# Nanobody swaps against an EthD family reductase

The target is an EthD family reductase from Actinomycetota, or possibly one domain of it.

Target sequence: MSKEPQTFAKWVVIWNLPPDTDVEAWEEWYWGHHVPLAIKMPGQVKYTVSKVEHVMYGAGYYRIAEQFFPDMDTLLASINSPEGKAVADDAGEFVVDLQLLASVETDVALDN

Starting nanobody, numbered sequentially along the chain: EVQLVESGGGLVQAGGSLRLSCVASGIEVEDHLLAWYRQPPGNERDWVATIWAGLKLYADSVKGRFTVSRDNAKNTLYLQMNSLEPEDTATYYCWDFSSNIWGQGTLVTVSS

This is the structural model for those sequences.
């Protein structure tokens, strides 16, 4: 059975912190409150969060969150769910420069 | 079938105000990520504002002057536009992310 390239739908959220943010308090809220809400969003098969350590060129951002779904329909249902709505409500005033992206991701085979 | 119908456009003097409406059918505006875009004459569509649950996002050029909102009972998305400038002249469209459906647009003309 030949393996077809695996594709996923990916919800990408990118942001900065407001200028007067207490970063330590923000991180405590993020991991203690926001992430637990995001975990509950239905249909995701992988969830990663990253912190930008260096901006090499272009617009700078503080963090990137990525949620992976089997397909776009599952992604769309998740962001429209009560859980998705709760995540959006919780984010509110705690972020600036927010970017929201839905993409199709294809694994590219690497030579090993 | 998803349909979005914009209204409320017209001619207004600089400094004036307008409220645009987008009546939806086939979706519940309460549950959906919805956006306003605008297309200035002879130009590309530009993002204006997004609403998702309680989250409201604005392009820098309209921040502080425009407000996106919705009335769930009327299944209607609104764009309140204050302190209008000639550069705001465009056809305004509402857009539903999950269906990728656009309205037909409503023309706003801001005279100097």
């Amino acid at each position: 059975m030949s393996k077809e390239p695996q594709t996923f739908a990916k919800w990408v959220v990118i942001w900065n912190l407001p200028p007067d943010t207490d970063v330590e308090a923000w991180e405590e809220w993020y991991w203690g409150h926001h992430v637990p809400l995001a975990i509950k969003m239905p249909g995701q098969v992988k969830y990663t969060v990253s912190k930008v350590e260096h901006v090499m060129y272009g617009a700078g951002y503080y963090r990137i969150a990525e949620q992976f779904f089997p397909d776009m329909d599952t992604l769309l249902a998740s962001i429209n769910s009560p859980e998705g709505k709760a995540v959006a409500d919780d984010a509110g005033e705690f972020v600036v420069d927010l970017q929201l992206l839905a993409s199709v991701e294809t694994d590219v085979a690497l030579d090993n | 079938e998803v349909q979005l119908v914009e209204s409320g456009g017209g001619l207004v003097q600089a400094g004036g105000s307008l409220r645009l409406s987008c009546v939806a059918s086939g979706i519940e505006v309460e549950d959906h990520l919805l956006a306003w875009y605008r297309q200035p004459p002879g130009n590309e569509r530009d993002w204006v504002a997004t609403i998702w649950a309680g989250l409201k996002l604005y392009a820098d050029s309209v921040k502080g002057r425009f407000t996106v909102s919705r009335d769930n009972a009327k299944n209607t998305l609104y764009l309140q536009m204050n302190s209008l400038e000639p550069e705001d002249t465009a056809t305004y469209y509402c857009w539903d992310f999950s269906s990728n459906i656009w309205g037909q647009g409503t023309l706003v003309t801001v005279s100097s």

All structures and outcomes here are computed predictions, and none has been confirmed by experiment.

## Binder loops around the target's I79 and N80

Trial 1 swaps D to R at position 31 and L to Y at position 33, both in CDR1. With these included, the binder is predicted to underperform the starting design. D31 only grazes the target's I79 and N80, while L33 rests against its W11 and I79. The variant has no reliable pose, so crowding by either larger side chain is only a guess.

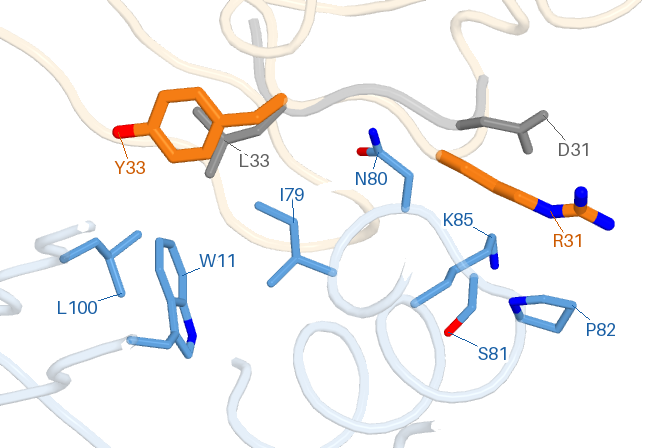
D to R at position 31 and L to Y at position 33 near the target's W11, I79 and N80, with old side chains gray, new ones orange and target residues blue. Here and below, any dashes link polar atoms that lie close in one sampled model; the discussion ignores those that don't recur across predictions.

Trial 2 swaps D to H at position 31. Introduced alone, this is a large setback for predicted binding. The aspartate has little contact to lose and the histidine cannot be placed with confidence, so the contacts leave the drop unexplained.

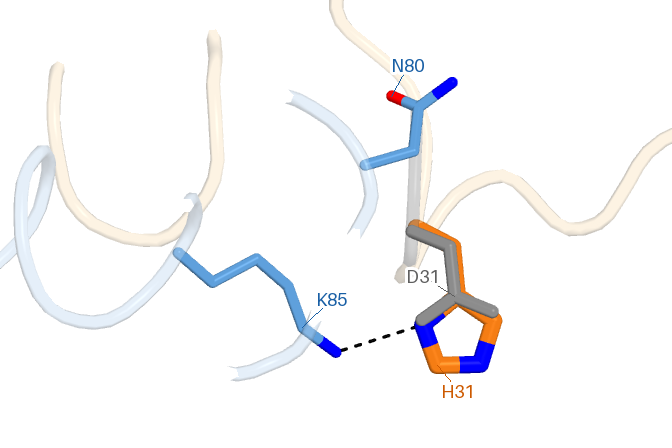
D to H at position 31, beside the target's N80 and K85.

Trial 3 swaps S to W at position 98, in CDR3. The variant's predicted affinity decreases. The small serine sits against the target's helical L76, where tryptophan may not fit, though no dependable pose confirms this.

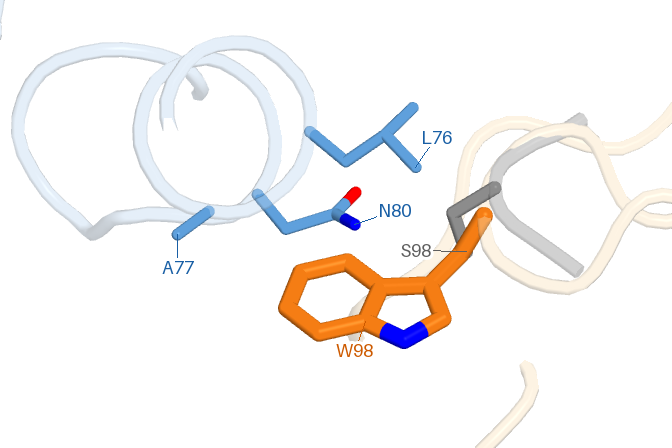
S to W at position 98, with the target's L76, A77 and N80.

## CDR1 and CDR2 along the target's helices

Trial 4 swaps A to V at position 53 and L to I at position 57, both in CDR2. The modeled pair appears to impair binding severely. A53 lies against the target's K85, and L57 against its L98 and L100. Both replacements branch close to the backbone and could disturb a snug fit, but the pose is uncertain. The starting design remains the running best.

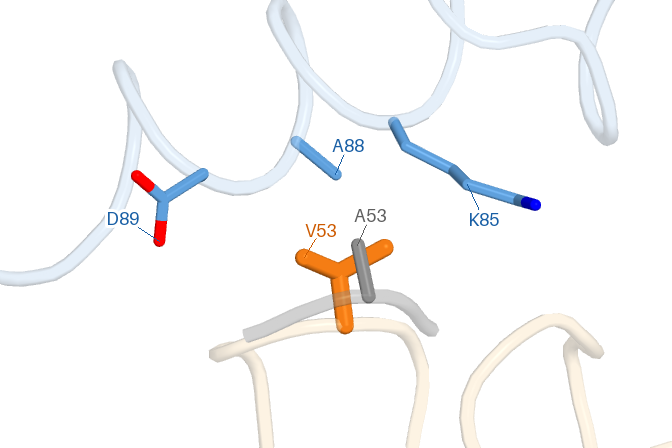
A to V at position 53, near the target's K85, A88 and D89.

Trial 5 swaps D to I at position 31 and H to Y at position 32. With both, the binder is expected to outbind the running best by a wide margin. I31 packs against the target's N80 and S81, where aspartate made only glancing contact, and Y32 keeps the histidine's contact with N80. The binder's E30 adds packing against target K85, while its L57 loses target L100. Isoleucine probably covers this surface without the cost of burying a charge, although the two swaps share the credit. Both carry forward.

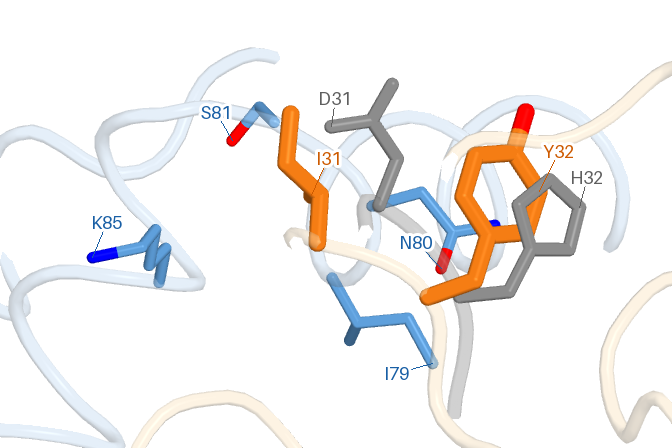
D to I at position 31 and H to Y at position 32, with the target's I79, N80, S81 and K85.

Trial 6 swaps Y to M at position 32. This is a setback for computed binding. Methionine still touches the target's N80, while the binder's I31 shifts from target S81 to K85. A flat, rigid ring may support this part of CDR1 better than a flexible chain.

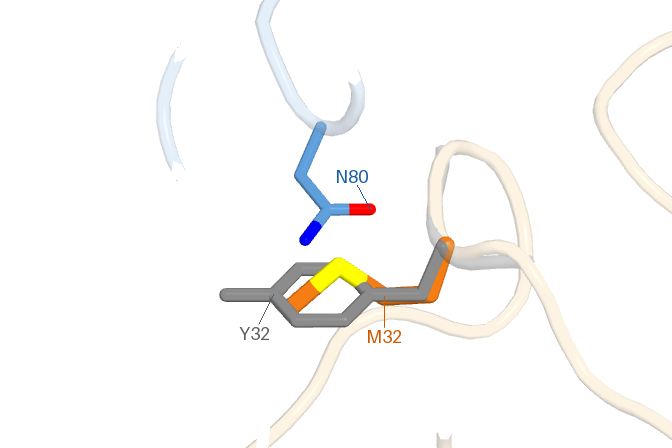
Y to M at position 32, next to the target's N80.

Trial 7 swaps A to G at position 53. Predicted affinity increases. Alanine presses on the target's K85, whereas glycine only brushes K85, A88 and D89. Meanwhile the binder's I31 gains K85, and its L33 gains packing on target I79 and a backbone hydrogen bond to N80. Removing the methyl group seems to let neighboring residues settle against the target. G53 joins the running best.

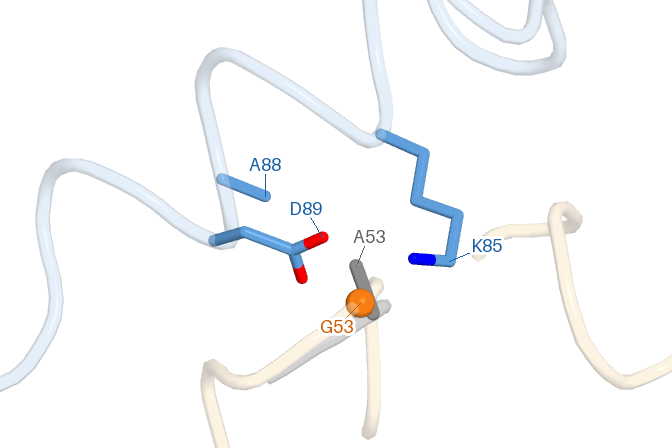
A to G at position 53, facing the target's K85, A88 and D89.

Trial 8 swaps L to N at position 33 and G to R at position 54. In the model, these appear to impair binding greatly. L33 offers a nonpolar surface to the target's I79, and G54 hydrogen bonds through its backbone to the target's D89. Asparagine may suit the first site poorly, and arginine may crowd the second despite its complementary charge. No trustworthy pose emerges to separate these possibilities.

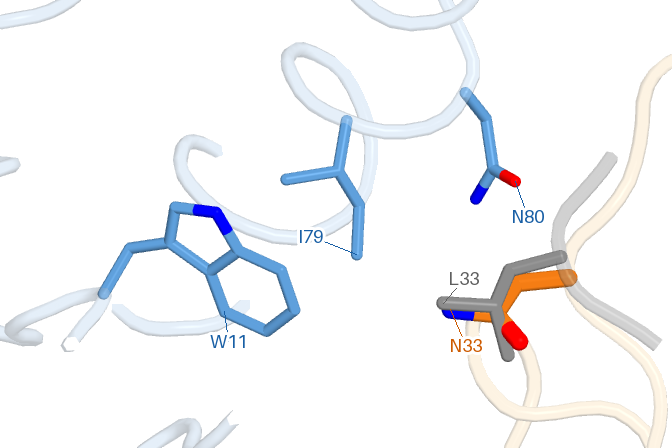
L to N at position 33, with the target's W11, I79 and N80.

Trial 9 swaps I to D at position 31 and Y to N at position 32. Carrying these, the binder is predicted to fall far behind the running best. The old pair covers the target's N80, S81 and K85, and the new pair yields no convincing pose. Smaller, more polar side chains probably give up useful packing, in keeping with trial 5.

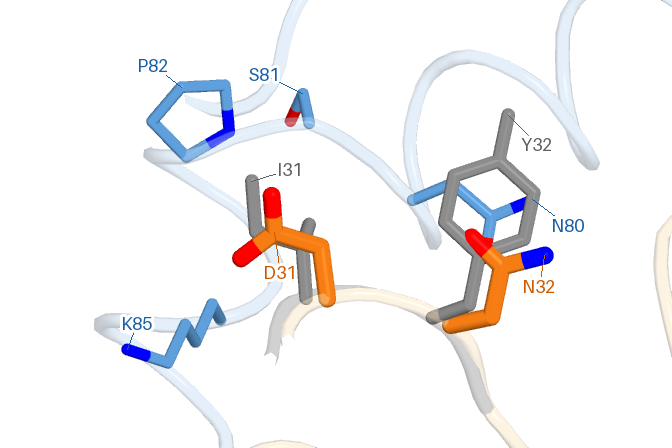
I to D at position 31 and Y to N at position 32, near the target's N80, S81, P82 and K85.

## The target's hydrophobic patch and its rim

Trial 10 swaps W to Y at position 52, in CDR2. The change is a setback for modeled binding. Tryptophan spans the target's W11, I79, G84, A88 and L100 and hydrogen bonds to the I79 backbone. Tyrosine keeps that bond and adds one to the G84 backbone, but packs only against I79 and A88. The binder's L33 also loses its hold on target I79 and N80. An extra hydrogen bond apparently cannot replace the reach of the larger ring.

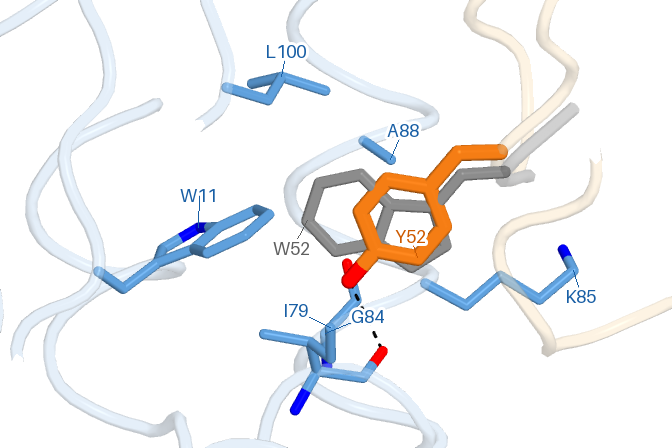
W to Y at position 52, among the target's W11, I79, G84, A88 and L100.

Trial 11 swaps E to Y at position 30, in CDR1. Computed affinity decreases. Both residues lie against the target's K85, but only glutamate complements its charge, and the two form a salt bridge in the starting design. The binder's I31 gains target P82, while its W52 loses target L100. Either the lost charge or the shift at W52 could be responsible.

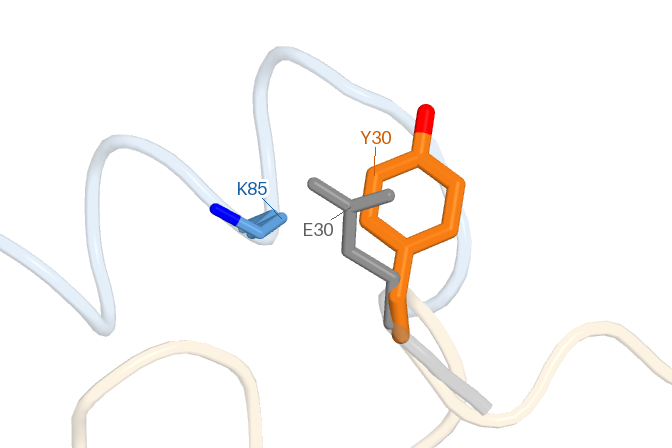
E to Y at position 30, beside the target's K85.

Trial 12 swaps L to Y at position 33 and G to S at position 53. Modeled together, they appear to weaken binding sharply, and the pose becomes unreliable. Tyrosine adds bulk where leucine meets the target's I79, and serine puts a side chain back beside its K85. Either could obstruct a close approach.

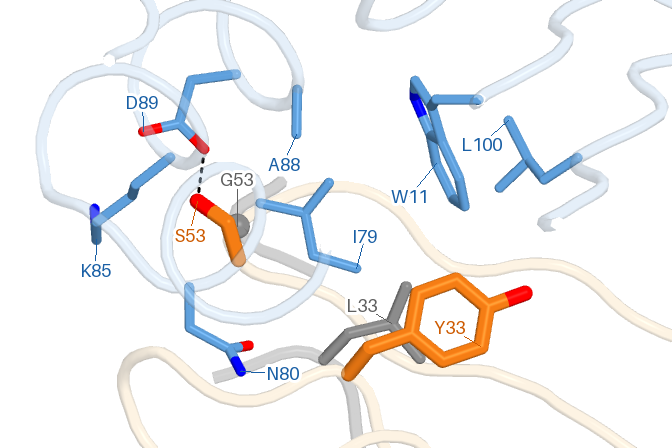
L to Y at position 33 and G to S at position 53, with target residues including I79, N80, K85 and D89.

Trial 13 swaps Y to R at position 32 and D to G at position 96, in CDR3. With these present, the binder is expected to trail the running best. R32 still packs against the target's N80, and position 96 only skims N80 before and after. The losses lie nearby, as binder residues I31, L33 and S98 lose packing on target K85, I79 and L76 respectively. One or both swaps may alter how the loops sit.

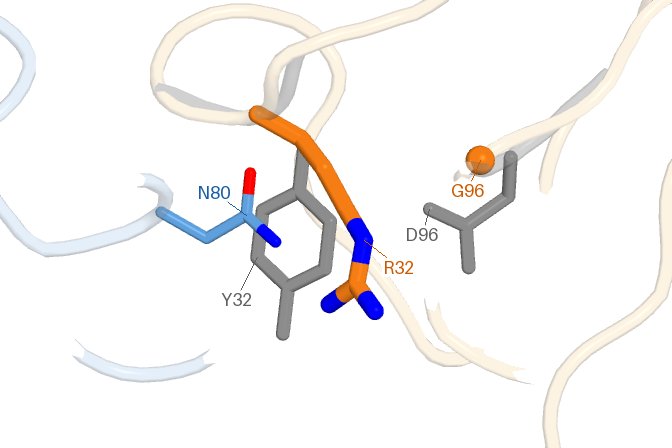
Y to R at position 32 and D to G at position 96, around the target's N80.

Trial 14 swaps L to V at position 33 and G to I at position 54. The pair is a major setback for predicted binding. The shorter V33 keeps the backbone bond to the target's N80 but no longer reaches I79. I54 keeps its backbone bond to the target's D89 and adds packing on D89 and G92, while the binder's I31 loses target K85. Nonpolar bulk beside an acidic residue is probably a poor trade for the I79 contact.

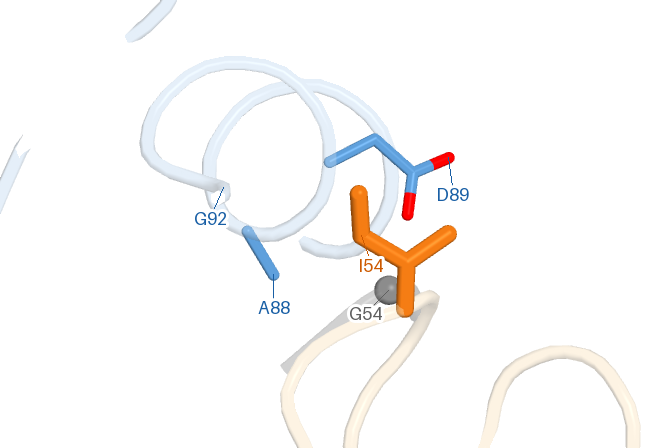
G to I at position 54, with the target's A88, D89 and G92.

Trial 15 swaps L to I at position 33 and G to Y at position 53. Predicted affinity falls steeply. I33 retains the target's I79 but loses the backbone bond to N80. Y53 packs against the target's G84, K85 and A88 and hydrogen bonds to the backbone of N80 and S81, yet the binder's I31 loses both S81 and K85. The tyrosine may win its contacts by displacing CDR1, though its effect is not isolated.

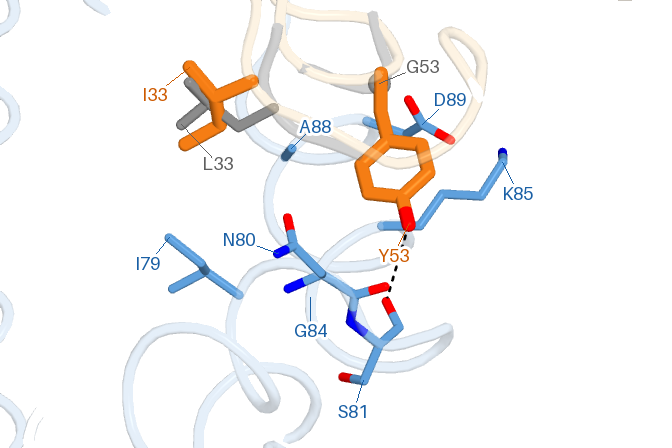
L to I at position 33 and G to Y at position 53, along the target's I79, N80, S81, G84, K85 and A88.

Trial 16 swaps Y to H at position 32 and G to S at position 54. The modeled combination appears to impair binding. H32 stays on the target's N80, and S54 keeps the backbone bond to target D89 while adding packing and another hydrogen bond there. The binder's S98 loses target L76 and trades its hydrogen bond to N80 for packing. The gains at D89 seem unable to offset these shifts or the smaller ring at 32.

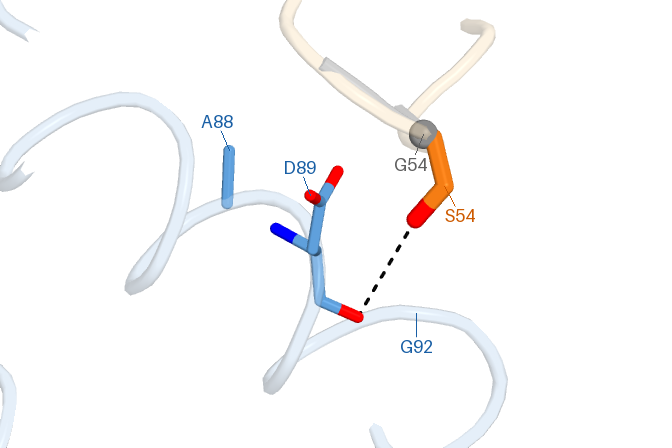
G to S at position 54, near the target's A88, D89 and G92.

Trial 17 swaps W to E at position 52. With this swap, the binder is predicted to bind far more weakly than the running best, and it has no credible pose. Glutamate would put a charge against the target's nonpolar W11, I79 and L100, and it lacks the ring NH that lets tryptophan bond to the I79 backbone.

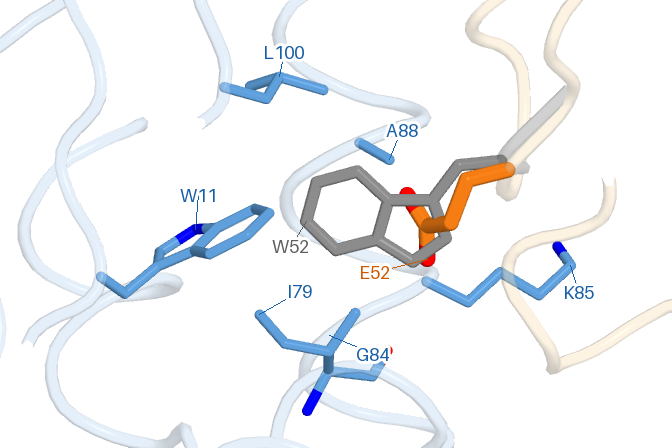
W to E at position 52, laid onto the earlier design's pose among the target's W11, I79, A88 and L100.

## CDR3 and CDR1 beside the target's L76 and N80

Trial 18 swaps F to Y at position 97, in CDR3. This is an improvement for computed binding. Phenylalanine packs against the target's L76 and A102, whereas tyrosine makes only light contact with L76. The binder's I31 moves from target N80 to P82, and its S98 loses a hydrogen bond to N80. These contacts do not explain the gain. Y97 joins the running best.

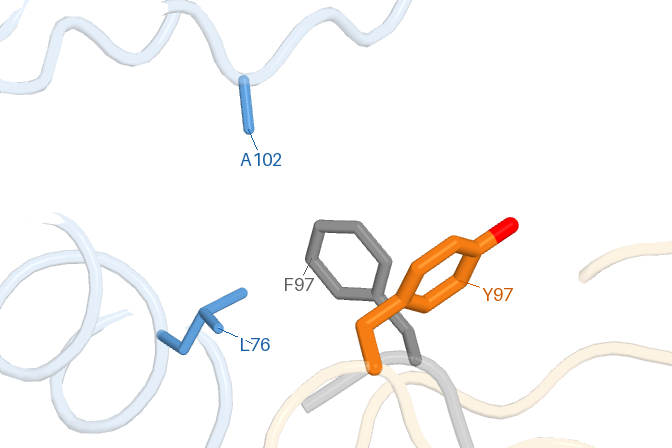
F to Y at position 97, with the target's L76 and A102.

Trial 19 swaps Y to T at position 32. The variant's predicted affinity decreases. Threonine still meets the target's N80, the binder's I31 returns from P82 to N80, and its S98 regains the hydrogen bond. As with methionine, merely touching N80 seems insufficient, which suggests that the broad tyrosine ring matters.

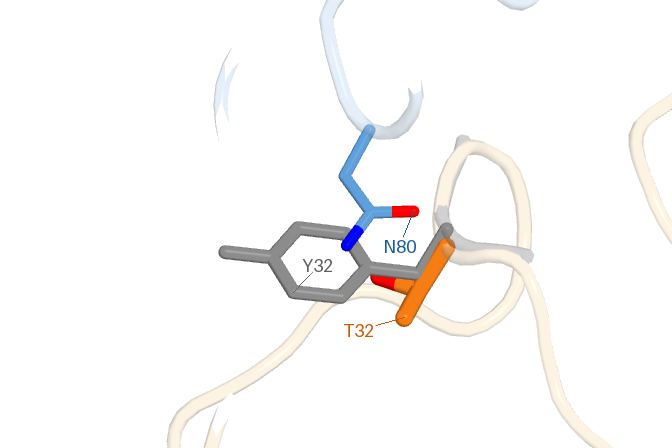
Y to T at position 32, against the target's N80.

## The whole interface

The overall best design comes from trial 18 and carries I31, Y32, G53 and Y97. It is predicted to bind far better than the starting design, with a confidently modeled interface.

Final sequence: EVQLVESGGGLVQAGGSLRLSCVASGIEVEIYLLAWYRQPPGNERDWVATIWGGLKLYADSVKGRFTVSRDNAKNTLYLQMNSLEPEDTATYYCWDYSSNIWGQGTLVTVSS

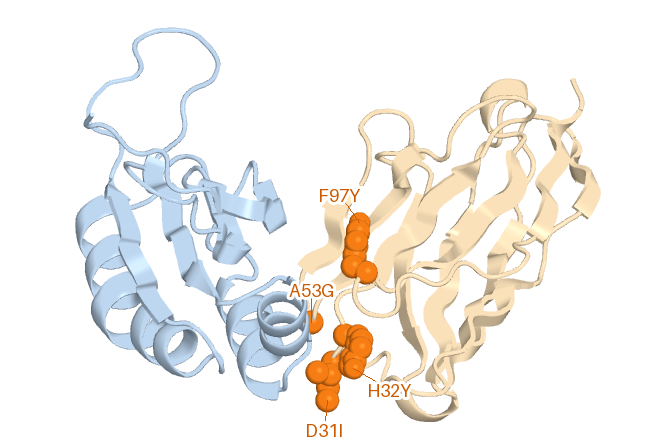
The final complex, with the target pale blue, the binder pale orange and side chains that differ from the start as orange spheres.

The predictions favor a large aromatic residue at the center of the interface. The binder's W52 covers the target's W11, I79, G84, A88 and L100 and bonds to the I79 backbone. Its L55 and L57 extend the nonpolar surface over target A88, L98 and L100.

In CDR1, they favor nonpolar I31 against the target's S81, P82 and K85, Y32 against N80, and L33 against I79, with acidic E30 near K85. In CDR2, they favor G53, which leaves room beside the target's helix, and G54, whose backbone bonds to D89. Positions 33, 54 and 57 change only in paired swaps, so the evidence there is less direct. In CDR3, small S98 suits the target's L76, and tyrosine is preferred at 97 for reasons that remain unclear.

The predictions disfavor a smaller or charged residue at 52, replacing Y32, and added bulk at 53, 54 or 98. They also argue against gaining new contacts at the expense of the packing that the binder's I31, L33 and W52 already provide.